Student: The chemical problem here is a mixed surface. Greasy leucines, valines and methionines sit among many lysines, so a binder has to bury oily side chains while also satisfying charge and polar backbone. The target is the large subunit of exodeoxyribonuclease VII from Ruminococcus, perhaps one domain of it.
Target sequence: MSSVITVSQLNRYLASKLRSDLKLKGIAVKGEISNFNIHYKSGHAYFTVKDSSSALKAVMFSSSVSRLKFVPEDGMSVLVMGNIEVYERDGVYQIIATEIAPLGVGVMHVQLEQTKKKLEKMGVFDVNKKKKITLVT
Starting binder, a 64-residue minibinder: DESEAEYYAALALDVFARASPNMSDEQRERFERWYENFRNSELDSRERLVLALVMIRFAARFLQ

Predicted starting complex, target first:
């Protein structure tokens, strides 16, 4: 068996290892948005999520970008939810983001109100009460 | 506050139970992993509330 492999073989192996790790699926990462940019042709978003000591590359595909209810801005504190994958061509791991949720109080209040209204339309009782609500359909 | 985050997390579970038959295995696993993060993470009460709201919106996509 050969002990020498190509760069492509190594990157594919690493991609496979990360893709199979269930602990890297559906994760939530907190940090600040940096360099948020939507590619005009594809509609995909490319950005960095960072904290005081580390940075993580992030990609959000256009189908997920179209569901955003706010405009992400550099410096914004967020939760980013998604899966960790390797971009095999460049050998870079990144989060493939399906959700971005701002942690700012004002934005959170707007999203809370929108969520309450949606649940009320679905027959869920007043969500302002601090009681468990059984969804009725 | 923390009681508010817990309230909306419980609501997220109710929505998930109803939406679950319309979800793929991957979609159910994604919700369950977010709920684990809600329970086991070092997130503060605001961050936990935001995560709960994300879980509600996600599950609600799969209601009829």

Tutor: On the target, L112, L119 and M122 lie in helices, K30, L79, M81 and E99 in strands, and L103 and V124 in loops. The binder covers them with three helices and a short tail. Keep in mind that every structure and every verdict here is computed from predicted models, and nothing has been measured.

Student: The first variant combines Y7W in helix 1, E26T in helix 2 and R46E in helix 3. How does it do?

Tutor: Together they are predicted to be harmful, so the start remains the running best. There, Y7 hydrogen-bonds to the backbone of target V127 and lies against K131, R46 hydrogen-bonds to the backbone of L103 and touches M108, and E26 has no steady contact. The variant's predicted placement is too uncertain to read new contacts. Reversing the charge at 46 may contribute, but the three mutations can't be separated.

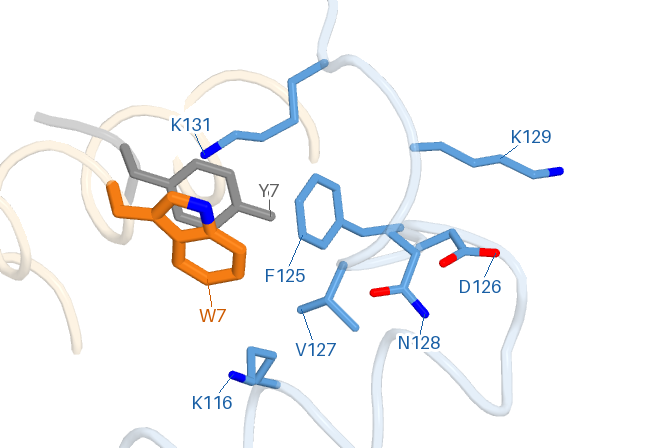
Y7W, with the old side chain in gray, the new one in orange and target residues, including V127 and K131, in blue. These views use one predicted model apiece and draw its polar contacts as dashes; the text counts only contacts that most of the models share.

Student: Next is V15A alone, in helix 1. It only trims an oily side chain.

Tutor: It is predicted to be harmful, and V15 stays. Valine makes just a light contact with target L119, and the variant's pose is not reliable enough to show what alanine does. Less greasy surface is a possible reason, but the contacts don't settle it.

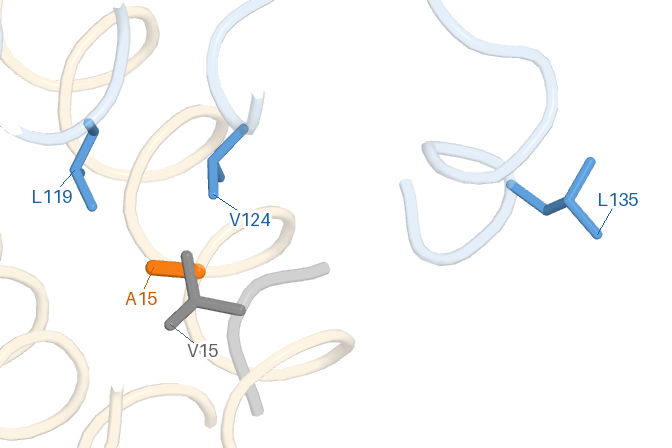
V15A beside target residues L119, V124 and L135.

Student: And V50A, in the middle of helix 3? It also swaps valine for alanine.

Tutor: This one is predicted to be very helpful, and A50 is carried forward. V50 touches target L79, A101, L103 and M108, whereas A50 keeps only L79 and M108. Around it, E4 gains a hydrogen bond to H109, V15 settles against L119 and R46 reaches V105, though R46 loses its bond to the L103 backbone. Perhaps the smaller side chain relieves crowding and lets its neighbors fit better.

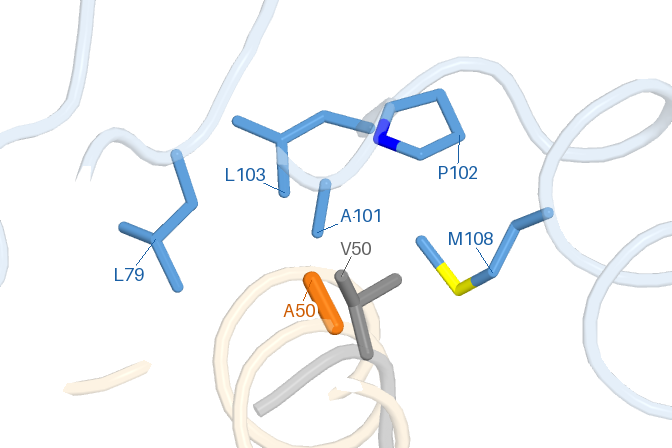
V50A facing target residues L79, A101, L103 and M108.

Student: With A50 in place, what about R18V in helix 1, charge traded for grease?

Tutor: It is predicted to be harmful, so R18 is kept. The arginine hydrogen-bonds to the backbone of target V124 and lies along that residue, while V18 merely grazes it. New polar contacts from Y7 to K116 and D14 to K130 don't rescue the variant. A likely reason is that valine cannot form the hydrogen bond.

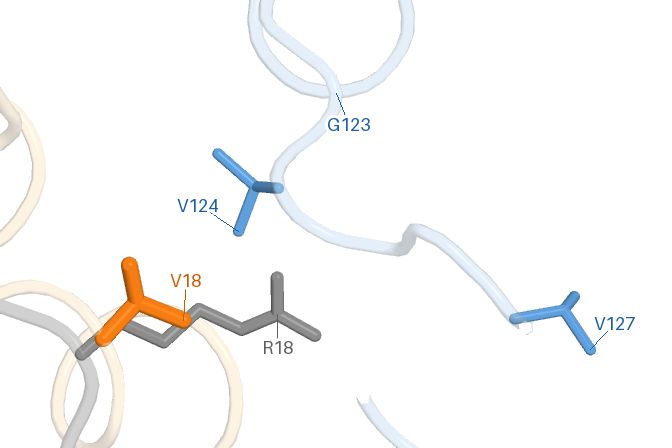
R18V near target residues G123, V124 and V127.

Student: The next variant has Y8W in helix 1, A50V in helix 3 and Q64N at the tail.

Tutor: The set is predicted to be very harmful, and none of it is kept. W8 touches target L112 and K116 just as Y8 does, V50 regains L103, and position 64 has no steady contact either way. Meanwhile E4 loses H109, and R57 loses K69 and Q111. Since V50A is helpful by itself, restoring valine is a reasonable suspect, but the shares of Y8W and Q64N remain unknown.

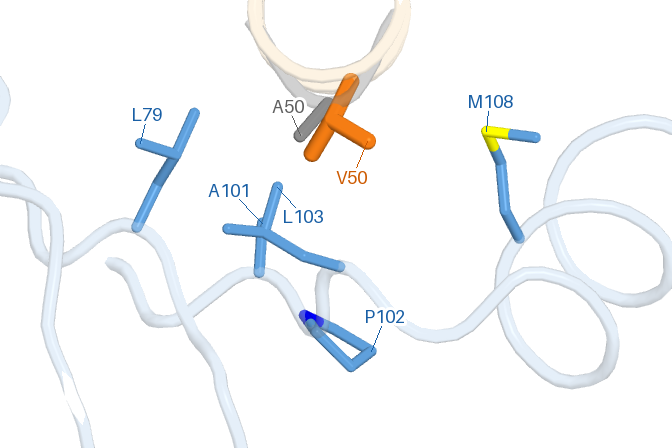
A50V, from the triple variant with Y8W and Q64N, near target residues L79, L103 and M108.

Student: Then Y8W and A50V again, this time with R57P in helix 3?

Tutor: Again predicted to be very harmful, so the running best is unchanged. In it, R57 lies against target K69 and Q111 and hydrogen-bonds to Q111 and T115. No trustworthy arrangement emerges for the variant, so its contacts can't be compared. Proline tends to disrupt a helix and may add to the damage, though this variant doesn't isolate it.

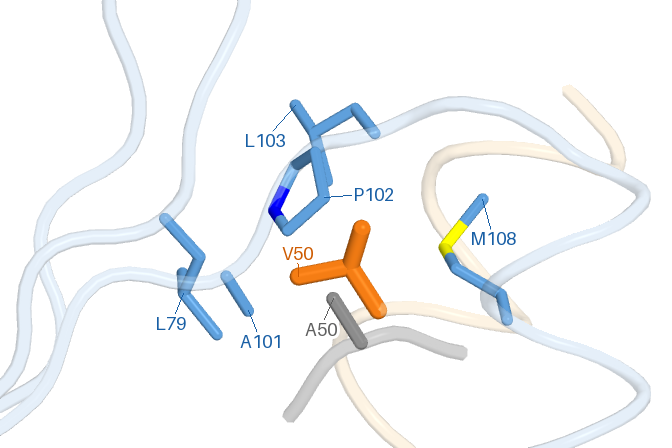
A50V, from the triple variant with Y8W and R57P, near target residues L79, A101, L103 and M108.

Student: How about N37S in helix 2, one small polar residue for another?

Tutor: It is predicted to be harmless, with no real gain, so N37 stays. N37 only brushes target G26, and S37 has no steady contact. There was little to lose at this spot.

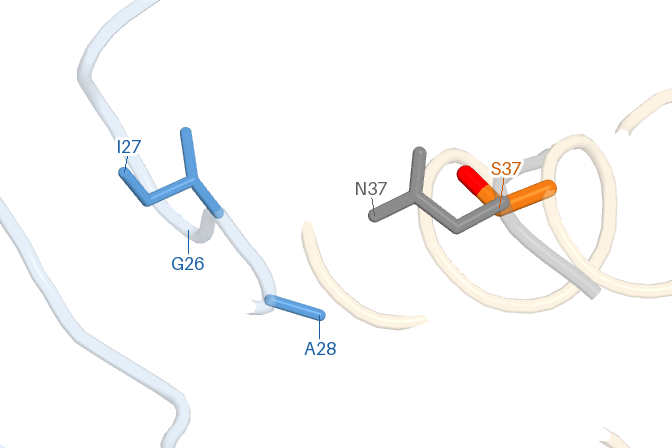
N37S near target residues G26, I27 and A28.

Student: L53F in helix 3 keeps the residue oily but makes it bigger and aromatic.

Tutor: That is predicted to be very harmful, and L53 remains. Both side chains touch target Q111 and L112, so the direct contacts look alike. The difference lies nearby: R57 loses its hydrogen bonds to Q111 and T115 and bonds to the backbone of R67 instead. The bulkier ring may push that neighbor away.

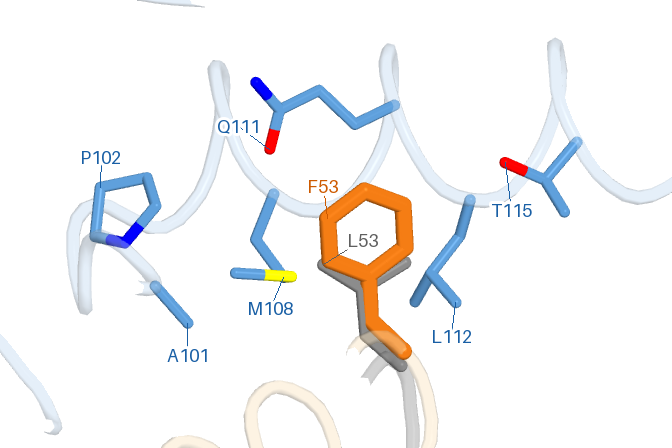
L53F against target residues Q111, L112 and T115.

Student: Now E4P and L11F, both in helix 1, plus A50F in helix 3.

Tutor: The trio is predicted to be very harmful, and it is dropped. In the running best, E4 hydrogen-bonds to target H109, L11 nestles against L119 and F125, and A50 meets L79 and M108. The variant's placement is too doubtful to trace any of these. Added bulk at 50 would fit the earlier pattern, but the other two mutations may matter just as much.

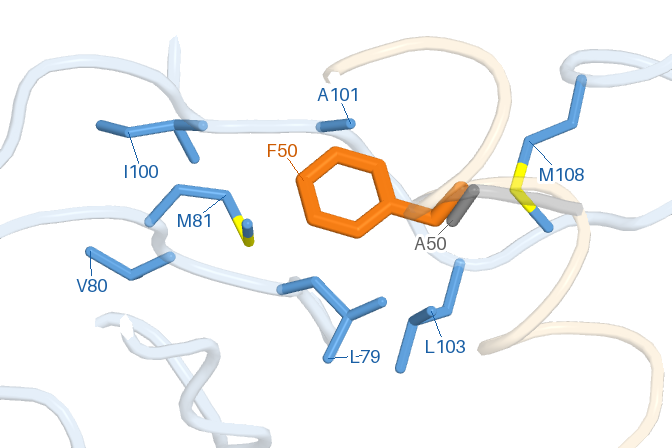
A50F, from the triple variant with E4P and L11F, near target residues L79, L103 and M108.

Student: E4D, near the start of helix 1, is gentler: the same charge on a shorter side chain.

Tutor: Even so, it is predicted to be harmful, so E4 stays. E4 hydrogen-bonds to target H109, while D4 has no steady contact. R33 gains a bond to the backbone of K25, without making up the difference. Probably the shorter acid does not reach.

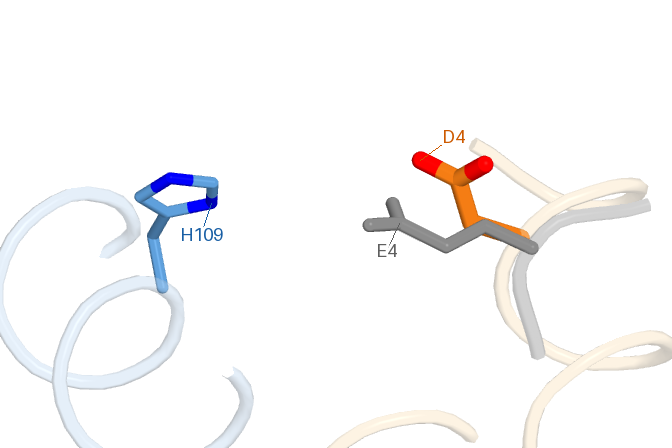
E4D beside target residue H109.

Student: And L11V in helix 1, slightly smaller but still oily?

Tutor: It is predicted to be harmful, and L11 is retained. Leucine touches both target L119 and F125, whereas V11 keeps only F125. The lost greasy contact with L119 may well explain the result.

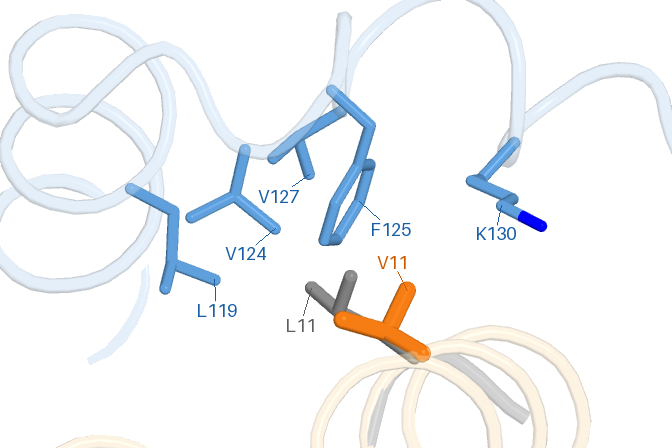
L11V near target residues L119 and F125.

Student: Next come three changes in helix 3: R46W, L53K and R61Q.

Tutor: Combined, they are predicted to be very harmful, and all three are discarded. Before the change, R46 touches target V105, L53 covers Q111 and L112, and R61 forms a salt bridge with E99 despite sitting close to the like-charged R67. Afterwards, the pose is too unsure to interpret. A charged lysine replacing an oily leucine beside L112 is one plausible cause among three.

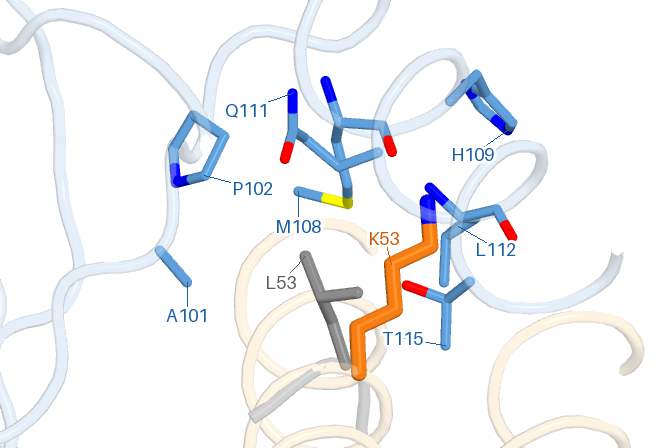
L53K, from the triple variant with R46W and R61Q, laid onto the earlier design's pose near target residues Q111, L112 and T115.

Student: L63W puts a large aromatic in the loop after helix 3. What happens?

Tutor: It is predicted to be helpful, and W63 joins A50 in the running best. L63 touches only target M122; W63 covers M122 and V124 and hydrogen-bonds to the backbone of M122. V15 also reaches V124, and R18 bonds to the backbone of K129. Tryptophan likely suits this spot because it offers both a broad greasy face and a polar group.

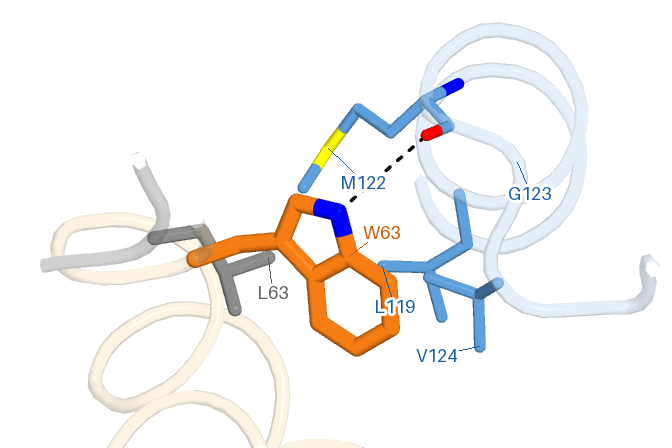
L63W against target residues M122 and V124.

Student: Does tryptophan work at helix 3 too, as E47W?

Tutor: There it is predicted to be very harmful, so E47 stays. E47 forms a salt bridge with target K30. W47 still touches K30 and adds S77, V78, L79 and L103, so it has more neighbors but no charge to pair with the lysine. That lost pairing is the likeliest reason.

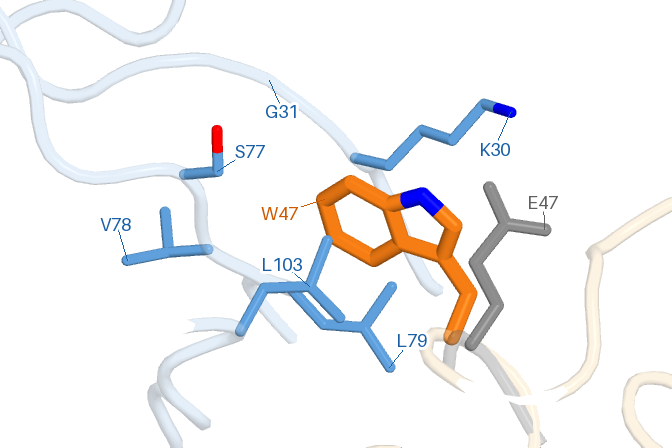
E47W near target residues K30, S77, V78, L79 and L103.

Student: Another triple: D1S in the leading loop, with Y7L and D14L in helix 1.

Tutor: Overall it is predicted to be harmless, but not better, so it isn't adopted. D14 gives up a salt bridge with target K130 and its contact with I133, and L14 only skims V124. Y7's faint touch on F125 disappears, and position 1 has no steady contact before or after. V15 loses L119 and V124, while R46 gains M108 and E47 gains L103. Those gains and losses may roughly cancel.

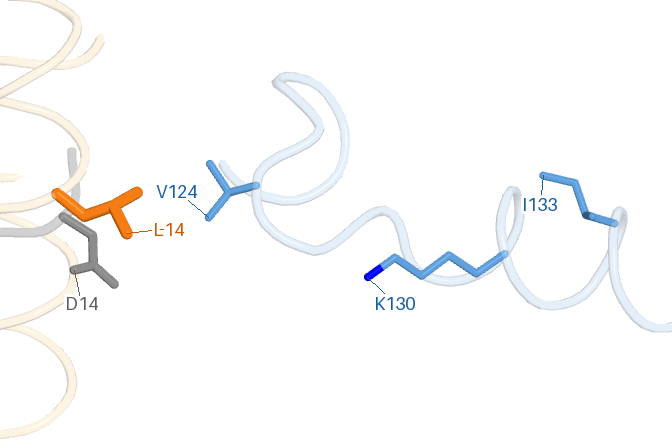
D14L, from the triple variant with D1S and Y7L, near target residues V124, K130 and I133.

Student: Last, L11A and D14L in helix 1 with R57N in helix 3.

Tutor: This set is predicted to be helpful, and all three mutations are kept. A11 still touches target L119 and F125, and L14 now lies against V124 and I133. N57 swaps R57's contacts with K69 and Q111 for hydrogen bonds to T115 and K118. Y7 gains F125, Y8 gains L119 and V15 gains M122, although E4 loses H109. A more continuous greasy contact along helix 1 may help, but no single mutation can take the credit.

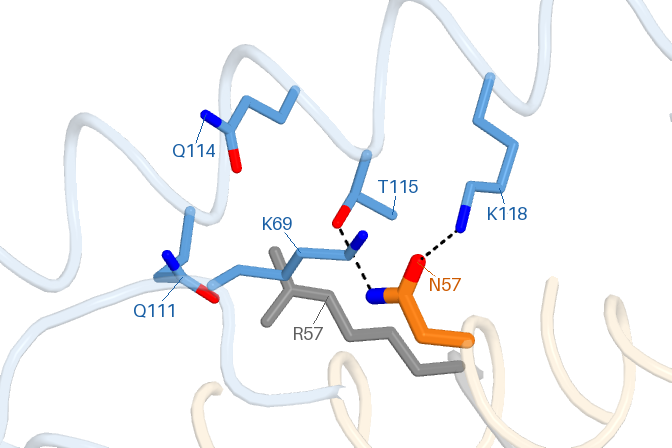
R57N, from the triple variant with L11A and D14L, near target residues Q111, T115 and K118.

Student: So which design comes out on top?

Tutor: This last one, with L11A, D14L, V50A, R57N and L63W. It is predicted to be a far better binder than the start.
Final binder: DESEAEYYAAAALLVFARASPNMSDEQRERFERWYENFRNSELDSRERLALALVMINFAARFWQ

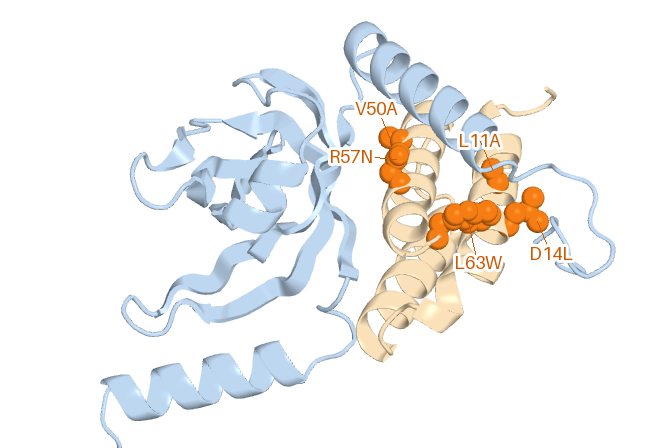
The whole final complex, with the target in pale blue, the binder in pale orange and the side chains that differ from the start as orange spheres.

Student: What, then, does this target want from a binder?

Tutor: The predictions favor an oily helix 1, with Y8, A11, L14 and V15 against target L112, L119, V124 and their neighbors. Position 11 seems to depend on keeping both L119 and F125 in contact, not simply on size. At 14, leucine appears only in combinations, one harmless and one helpful, so the acid doesn't look essential.

In helix 3, keep 50 small: alanine beats valine directly, and the larger residues otherwise appear only in harmful sets. Keep leucine at 53, where phenylalanine alone does harm, and glutamate at 47 to pair with K30. R46 and R61 make sensible polar contacts, with the L103 backbone and E99, but their replacements were tried only in groups. Asparagine at 57 is promising yet unproven alone. In the tail, a tryptophan at 63 suits M122 and V124.

What to avoid is bulk where the fit is tight, and trading a charge pair for grease. Counting contacts can mislead as well: W47 gains several and is still predicted to be much worse.